Target, an ABM domain-containing protein from Actinomycetota (possibly one domain of it): MMATQVVRHFSSAVDPSDVDRVRRLFLEDVRPAFAGLPGCLGIELLINVTSNAGGLVDGMAMSRWESREAMDDALASRGVQEALVRITQFLRQEPVTRTFEVTA

Starting nanobody (VHH), numbered sequentially rather than by an antibody scheme: EVQLQESGGGLVQAGGSLRLSCAASGSIFSSKNMGWYRQAPGKQREVVAVILKDDTTIYVDSVKGRFTISRDNAKNTVYLQMNSLKPEDTAVYYCNVLEGFDLRAREWGKGTLVTVSS

The two are predicted to dock like this:
Amino acid sequence: MMATQVVRHFSSAVDPSDVDRVRRLFLEDVRPAFAGLPGCLGIELLINVTSNAGGLVDGMAMSRWESREAMDDALASRGVQEALVRITQFLRQEPVTRTFEVTA
Amino acid sequence: EVQLQESGGGLVQAGGSLRLSCAASGSIFSSKNMGWYRQAPGKQREVVAVILKDDTTIYVDSVKGRFTISRDNAKNTVYLQMNSLKPEDTAVYYCNVLEGFDLRAREWGKGTLVTVSS
């Protein structure tokens, strides 16, 4: 029997002038840090294209996992924490995280 | 519930040193990733240094080489040794537990003020 998959959202906002730099950091550091971890089904960087407030660009890292346990282990890992520290230096809002079970 | 208490801040001249302490209550200390954060006036709180449960340390670029995070499991305490302090390091410093990806796992304490004069 397969464990229930989960999806995690990590949301924040960045200065418009940093968007390209953040995108490159994601591709070069964040995605590789996640890709080799057990149970990671992928991670994507999303940017809000319909509304942004306060002169900032809203964005979200969305990751998918085979199980809650795999996600928790991965998020505590050195590689992910190193990537997180690098990206948080660009965030202009305290990040908001949510985790969802995939039920359908 | 874990409570965290920061201490060791003060006024110091640029180039000086301070050592901050974070005393934790309860038994979570050795099994958790811990972090130091700071909030300068008018700015959001930002991570400064992280120590993982395996004692791996990670620093933001602006403090690498100058700050050292460490911990003493017997005293249930996390430290931040700050050397070569700059006026830009002026902030209220906080510690907290990192749960997974989240930078905030518990309520924040009052922090400890570090003021670096030029």
């Amino acid at each position: 029997m397969m464990a229930t998959q989960v999806v995690r959202h990590f949301s924040s906002a960045v200065d418009p002038s940093d968007v390209d730099r953040v995108r490159r950091l994601f591709l070069e550091d964040v995605r590789p840090a996640f890709a080799g971890l057990p149970g990671c089904l992928g991670i994507e960087l999303l940017i809000n294209v319909t509304s942004n407030a306060g002169g900032l660009v809203d964005g979200m890292a969305m990751s998918r996992w085979e199980s809650r346990e795999a996600m928790d282990d991965a998020l505590a890992s050195r590689g992910v924490q190193e990537a997180l520290v690098r990206i948080t230096q660009f965030l202009r809002q305290e990040p908001v995280t949510r985790t969802f079970e995939v039920t359908a | 519930e874990v409570q965290l208490q920061e201490s060791g801040g003060g006024l110091v001249q640029a180039g000086g040193s301070l050592r901050l302490s974070c005393a934790a209550s309860g038994s979570i200390f050795s099994s958790k990733n811990m972090g130091w954060y700071r909030q300068a006036p008018g700015k959001q709180r930002e991570v400064v240094a992280v120590i993982l449960k395996d004692d791996t340390t990670i620093y933001v670029d602006s403090v690498k080489g100058r700050f050292t995070i460490s911990r003493d499991n017997a005293k249930n305490t996390v430290y931040l040794q700050m050397n070569s302090l700059k006026p830009e390091d002026t902030a209220v410093y906080y510690c907290n537990v990192l749960e997974g990806f989240d930078l905030r796992a518990r309520e924040w304490g009052k922090g400890t003020l570090v003021t670096v004069s030029s």

The site spans a helical stretch of the target (A76 to Q89), the following loop (L91 to P95) and strand residues R8, F10, V96 and T97. The nanobody meets it with CDR2, CDR3 and part of its framework, and every mutation below is in the nanobody. All structures and effects come from prediction rather than measurement and may not reflect real binding.

## Mutant 1: positions 52 and 101

The mutations are L to S at position 52 (CDR2) and F to I at position 101 (CDR3). L52 rests against target R78 and Q81, and F101 against target F10, L75, V80 and L84. Predicted effect on affinity: strongly detrimental. No reliable pose emerges. Both side chains shrink, probably costing nonpolar contact, but their effects cannot be separated.

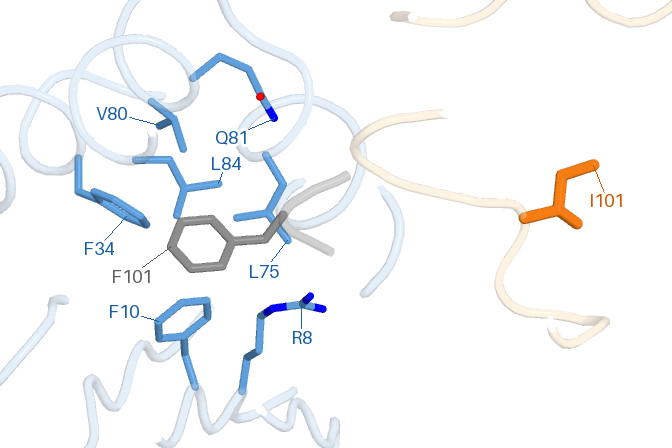
F to I at position 101 on the earlier pose, with the old side chain gray, the new one orange and target residues, including F10 and L84, blue. Throughout, dashed lines are the polar contacts of just the one model drawn; the discussion ignores those that don't recur across predictions.

## Mutant 2: positions 103 and 106

CDR3 takes L to F at position 103 and R to T at position 106. L103 grazes target P95, while R106 makes no lasting contact. With this pair, binding holds steady, per the model. F103 only brushes target E94 and T106 stays clear, so the interface gains little. Neither is kept.

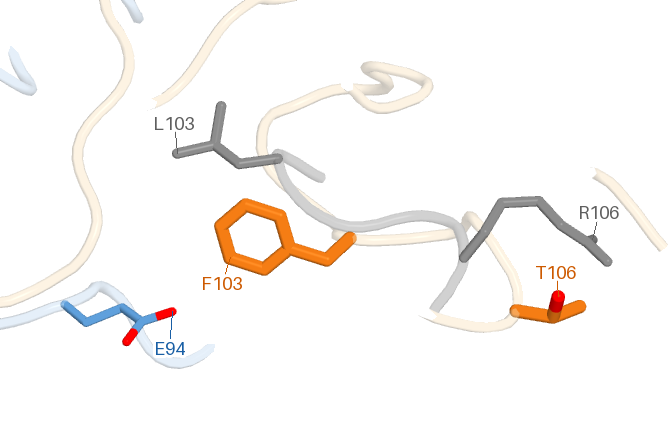
L to F at position 103 and R to T at position 106, with target E94 and the old binder overlaid on the new pose.

## Mutant 3: position 58

I to N at position 58 replaces a CDR2 side chain lying across target Q81, E82 and V85. Predicted affinity falls sharply relative to the best design so far, and the binder's placement becomes uncertain. A polar amide is probably a poor cover for V85 and the carbon stems of its neighbors.

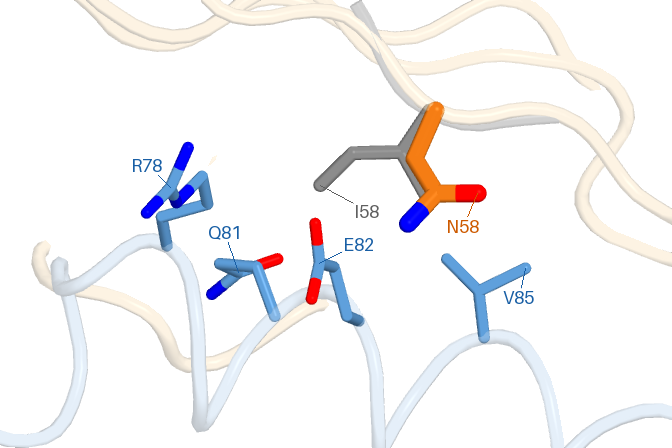
I to N at position 58 on the earlier pose, with target Q81, E82 and V85.

## Mutant 4: positions 33 and 103

This mutant combines N to Y at position 33 (CDR1) with L to G at position 103. N33 lightly contacts target A76 and Q81, and L103 skims target P95. Expected effect on affinity: detrimental. The model finds no convincing pose. Tyrosine may crowd the helix, or glycine may loosen CDR3.

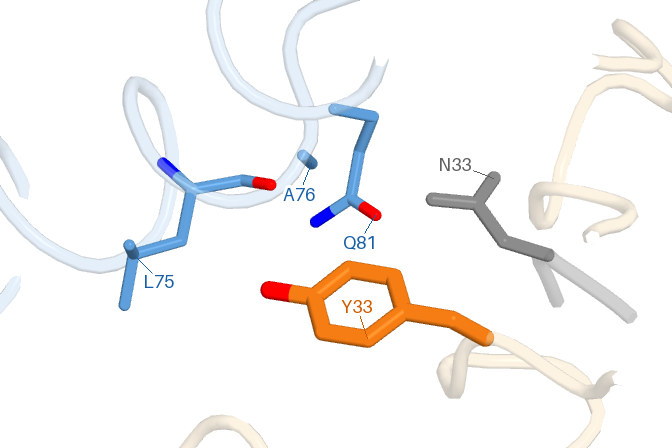
N to Y at position 33, with target L75, A76 and Q81.

## Mutant 5: position 100

G to Y at position 100 adds a ring where CDR3 just reaches target L75 and Q81. Binding drops, per the model, and no dependable pose is found. The loop may need glycine's small size or backbone freedom here.

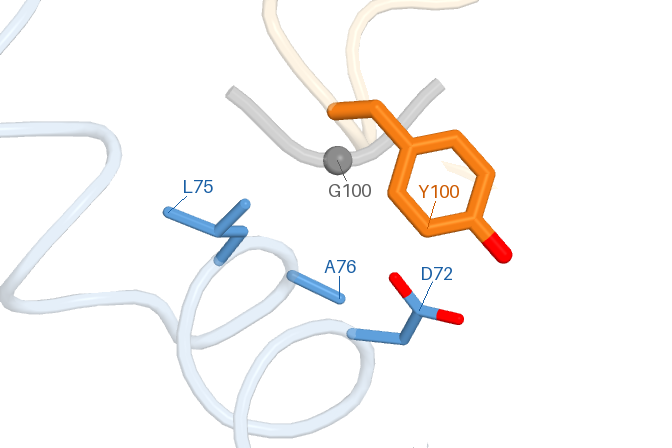
G to Y at position 100, with target D72, L75 and A76.

## Mutant 6: positions 59 and 98

The mutations are Y to F at position 59 (CDR2) and L to I at position 98 (CDR3). The old residues make marginal contact with target V85 and Q81, respectively. For this mutant, predicted affinity rises. The new residues touch the same partners just as lightly, and binder D102 loses its hydrogen bond to target T97, so the contacts do not explain the gain. Both mutations are carried forward.

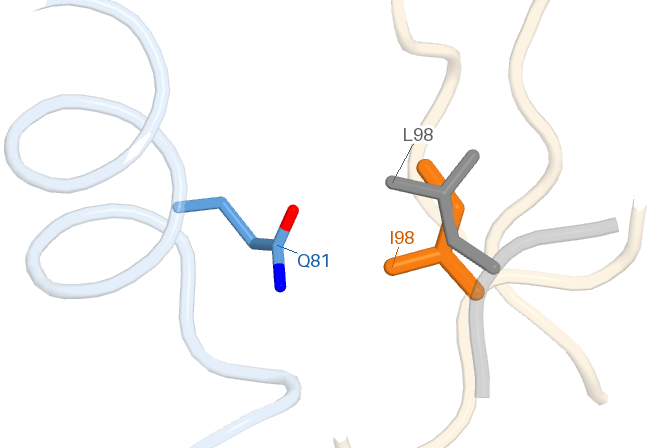
L to I at position 98, with target Q81.

## Mutant 7: positions 54 and 56

CDR2 takes D to N at position 54 and T to I at position 56. In the best design so far, D54 forms a salt bridge with target R78, and T56 both hydrogen-bonds to it and leans on it. Predicted effect on affinity: detrimental. N54 loses contact and I56 keeps only the packing. Although the bond from binder D102 to target T97 returns, R78 loses both polar partners, which likely accounts for the drop.

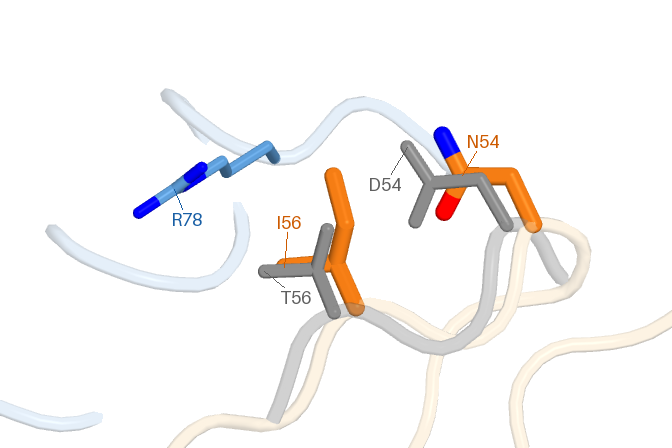
D to N at position 54 and T to I at position 56, with target R78.

## Mutant 8: position 33

N to T at position 33 alters a residue that now hydrogen-bonds to the backbone of target A76. Binding drops steeply, per the model, with no trustworthy pose. Threonine is shorter and branched, and probably cannot place a polar group where the amide sits.

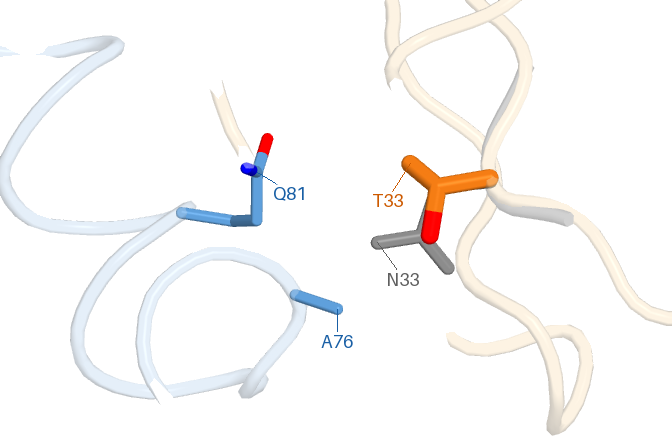
N to T at position 33 on the earlier pose, with target A76 and Q81.

## Mutant 9: position 104

R to N at position 104 shortens a CDR3 residue that hardly touches target T97. Predicted affinity rises sharply relative to the best design so far. N104 sits against target V96 and hydrogen-bonds to both the backbone and side chain of T97. Binder R45 also gains a salt bridge with target E94, and F101 adds contact with target V85 and T88. A compact amide seems to fit this strand better than a long, charged arginine. The mutation is kept.

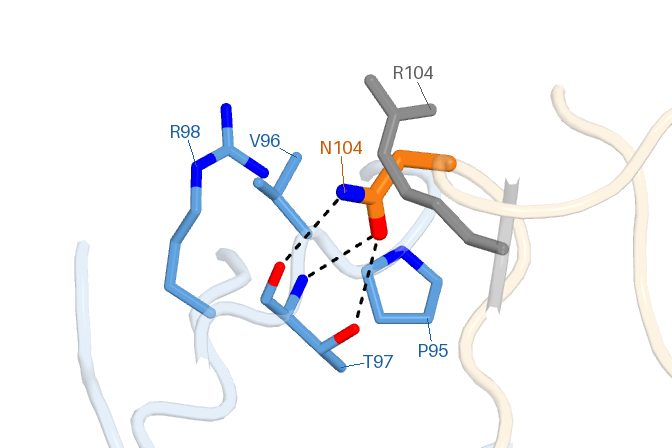
R to N at position 104, with target P95, V96, T97 and R98.

## Mutant 10: positions 98 and 103

The mutations are I to E at position 98 and L to F at position 103. I98 grazes target Q81, and L103 now lies against target E94 and P95. Expected effect on affinity: beneficial. The new residues keep those partners, while binder D102 loses its salt bridge with target R8. A phenyl ring may cover proline better, but the same mutation brought no gain in mutant 2, and neither change is tested alone. Both are carried forward.

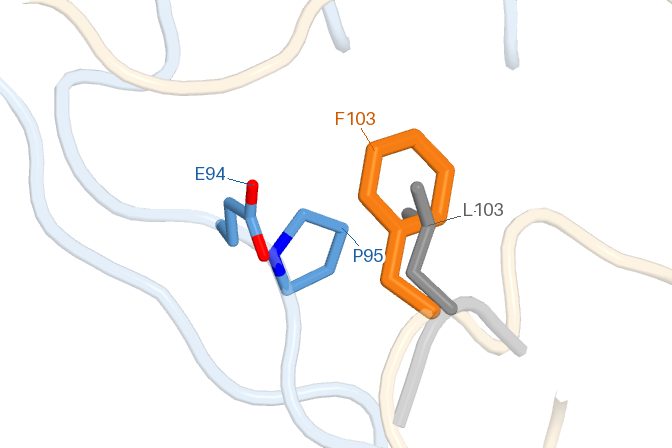
L to F at position 103, with target E94 and P95.

## Mutant 11: position 104

N to L at position 104 replaces the amide that contacts target V96 and bonds to T97. Binding drops heavily, per the model. L104 settles against target P95 instead, and the return of the salt bridge between binder D102 and target R8 does not compensate. Leucine is similar in size but its side chain cannot hydrogen-bond, suggesting that polar pairing is what matters here.

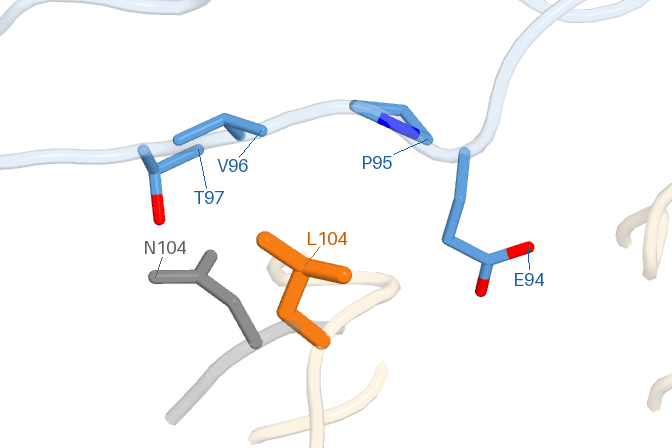
N to L at position 104, with target P95, V96 and T97.

## Mutant 12: position 98

E to H at position 98 changes a residue in slight contact with target Q81. For this mutant, predicted affinity falls sharply. H98 gains a hydrogen bond to Q81, but binder D102 and N104 lose their packing against target T97 and V96. The ring may displace CDR3 from the strand in a way that leucine, isoleucine and glutamate do not.

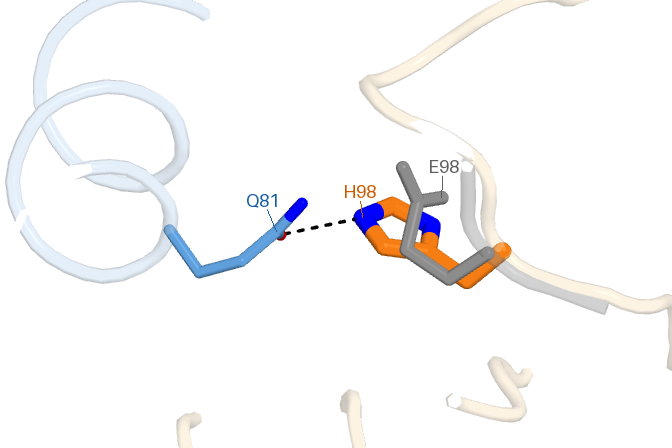
E to H at position 98, with target Q81.

## Mutant 13: positions 101 and 103

F to M at position 101 comes with F to N at position 103. F101 nestles among target F10, L84, V85 and T88, and F103 covers target E94 and P95. Predicted effect on affinity: strongly detrimental. M101 only brushes target R8 and T97, and N103 only skims E94, P95 and T97. Losing both aromatic contacts is the likely cause, in unknown proportions.

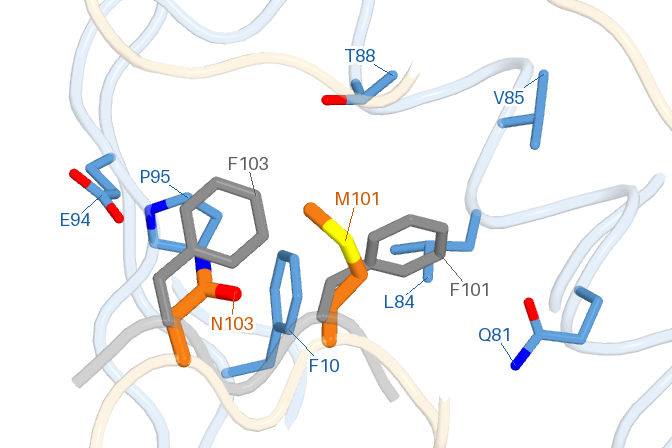
F to M at position 101 and F to N at position 103, with target F10, L84, E94 and P95.

## Mutant 14: positions 50 and 52

CDR2 takes V to Q at position 50 and L to F at position 52. V50 lightly touches target Q81 and V85, and L52 presses on target R78 and Q81. Binding drops steeply, per the model, and the pose is unresolved. Either larger side chain could crowd the helix.

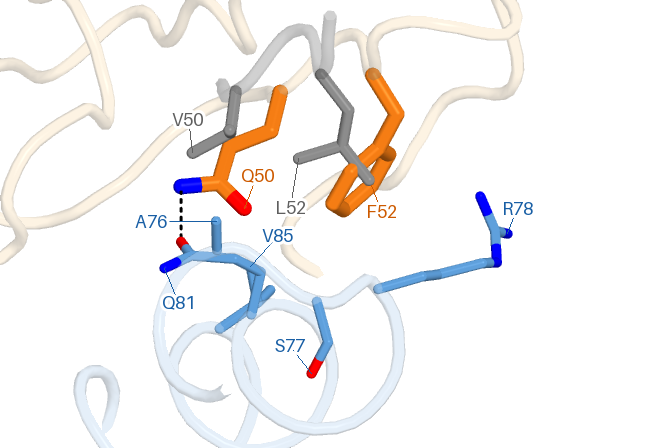
V to Q at position 50 and L to F at position 52, with target R78, Q81 and V85.

## Mutant 15: positions 101 and 103

The mutations are F to Y at position 101 and F to W at position 103, whose rings cover the target's F10 patch and its E94 and P95, respectively. Predicted affinity falls far below that of the best design so far. Y101 leaves the patch for target D72, its backbone bonding to target R8 and T97, while W103 retains only P95. The patch may not tolerate a hydroxyl, though tryptophan's bulk could also contribute.

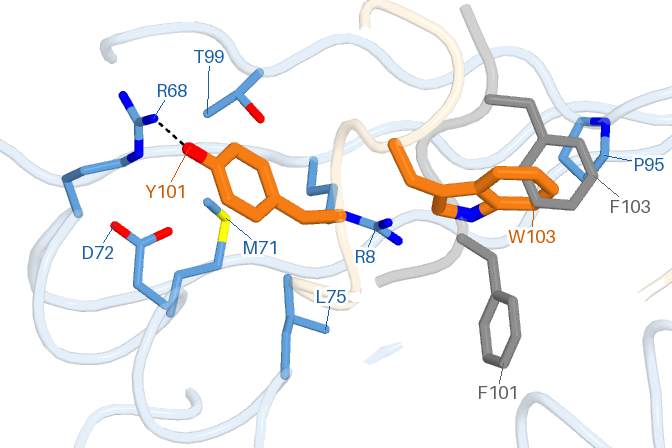
F to Y at position 101 and F to W at position 103, with target R8, D72 and P95 and the old binder overlaid on the new pose.

## Mutant 16: positions 52 and 101

L to I at position 52 is paired with F to I at position 101. L52 contacts target R78 and Q81, and F101 the patch around target F10 and L84. Expected effect on affinity: strongly detrimental. I52 keeps its partners, but I101 makes only a backbone hydrogen bond to target R8. Binder N33 and D61 also lose their bonds to target A76 and Q89. The vacated patch is the likelier cause, though it is not isolated.

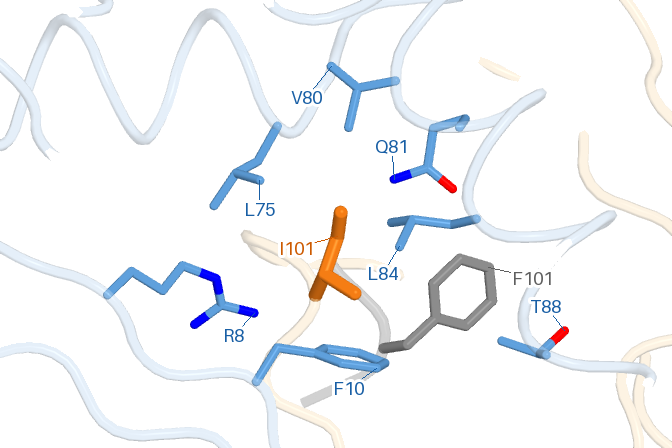
F to I at position 101, with target R8, F10, L84 and T88.

## What the target favors

The best design overall is mutant 10, with F59, E98, F103 and N104. It has a confidently modelled interface and is predicted to bind far better than the start.

Final sequence: EVQLQESGGGLVQAGGSLRLSCAASGSIFSSKNMGWYRQAPGKQREVVAVILKDDTTIFVDSVKGRFTISRDNAKNTVYLQMNSLKPEDTAVYYCNVEEGFDFNAREWGKGTLVTVSS

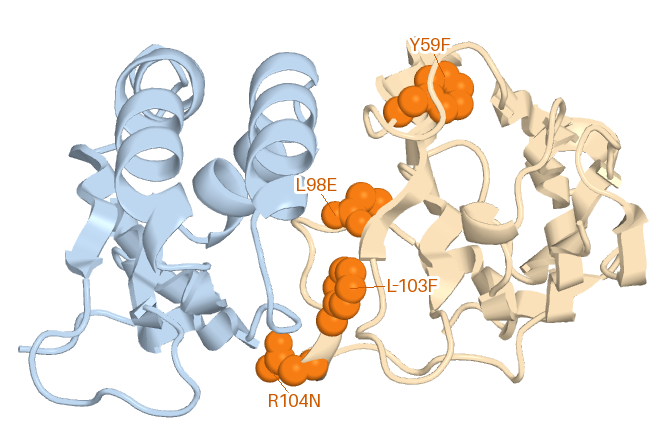
The final complex, with the target pale blue, the binder pale orange and side chains that differ from the start as orange spheres.

The predictions favor a small amide at binder position 104, bonding to target T97 alongside binder D102. They favor phenylalanine at 101 against target F10, L84, V85 and T88, and at 103 over target E94 and P95, although neither position is mutated alone. Along the helix, they favor aliphatic L52 and I58, N33 for the backbone of target A76, and polar D54 and T56 near target R78. Framework residues Q44, R45, V60 and D61 hold the target from Q89 to E94 and remain untested.

The modelled results argue against leucine or arginine at 104, asparagine at 58, threonine at 33, tyrosine at 100 and histidine at 98. Paired mutations also caution against enlarging 50 and 52 together, or trading F101 for isoleucine, methionine or tyrosine.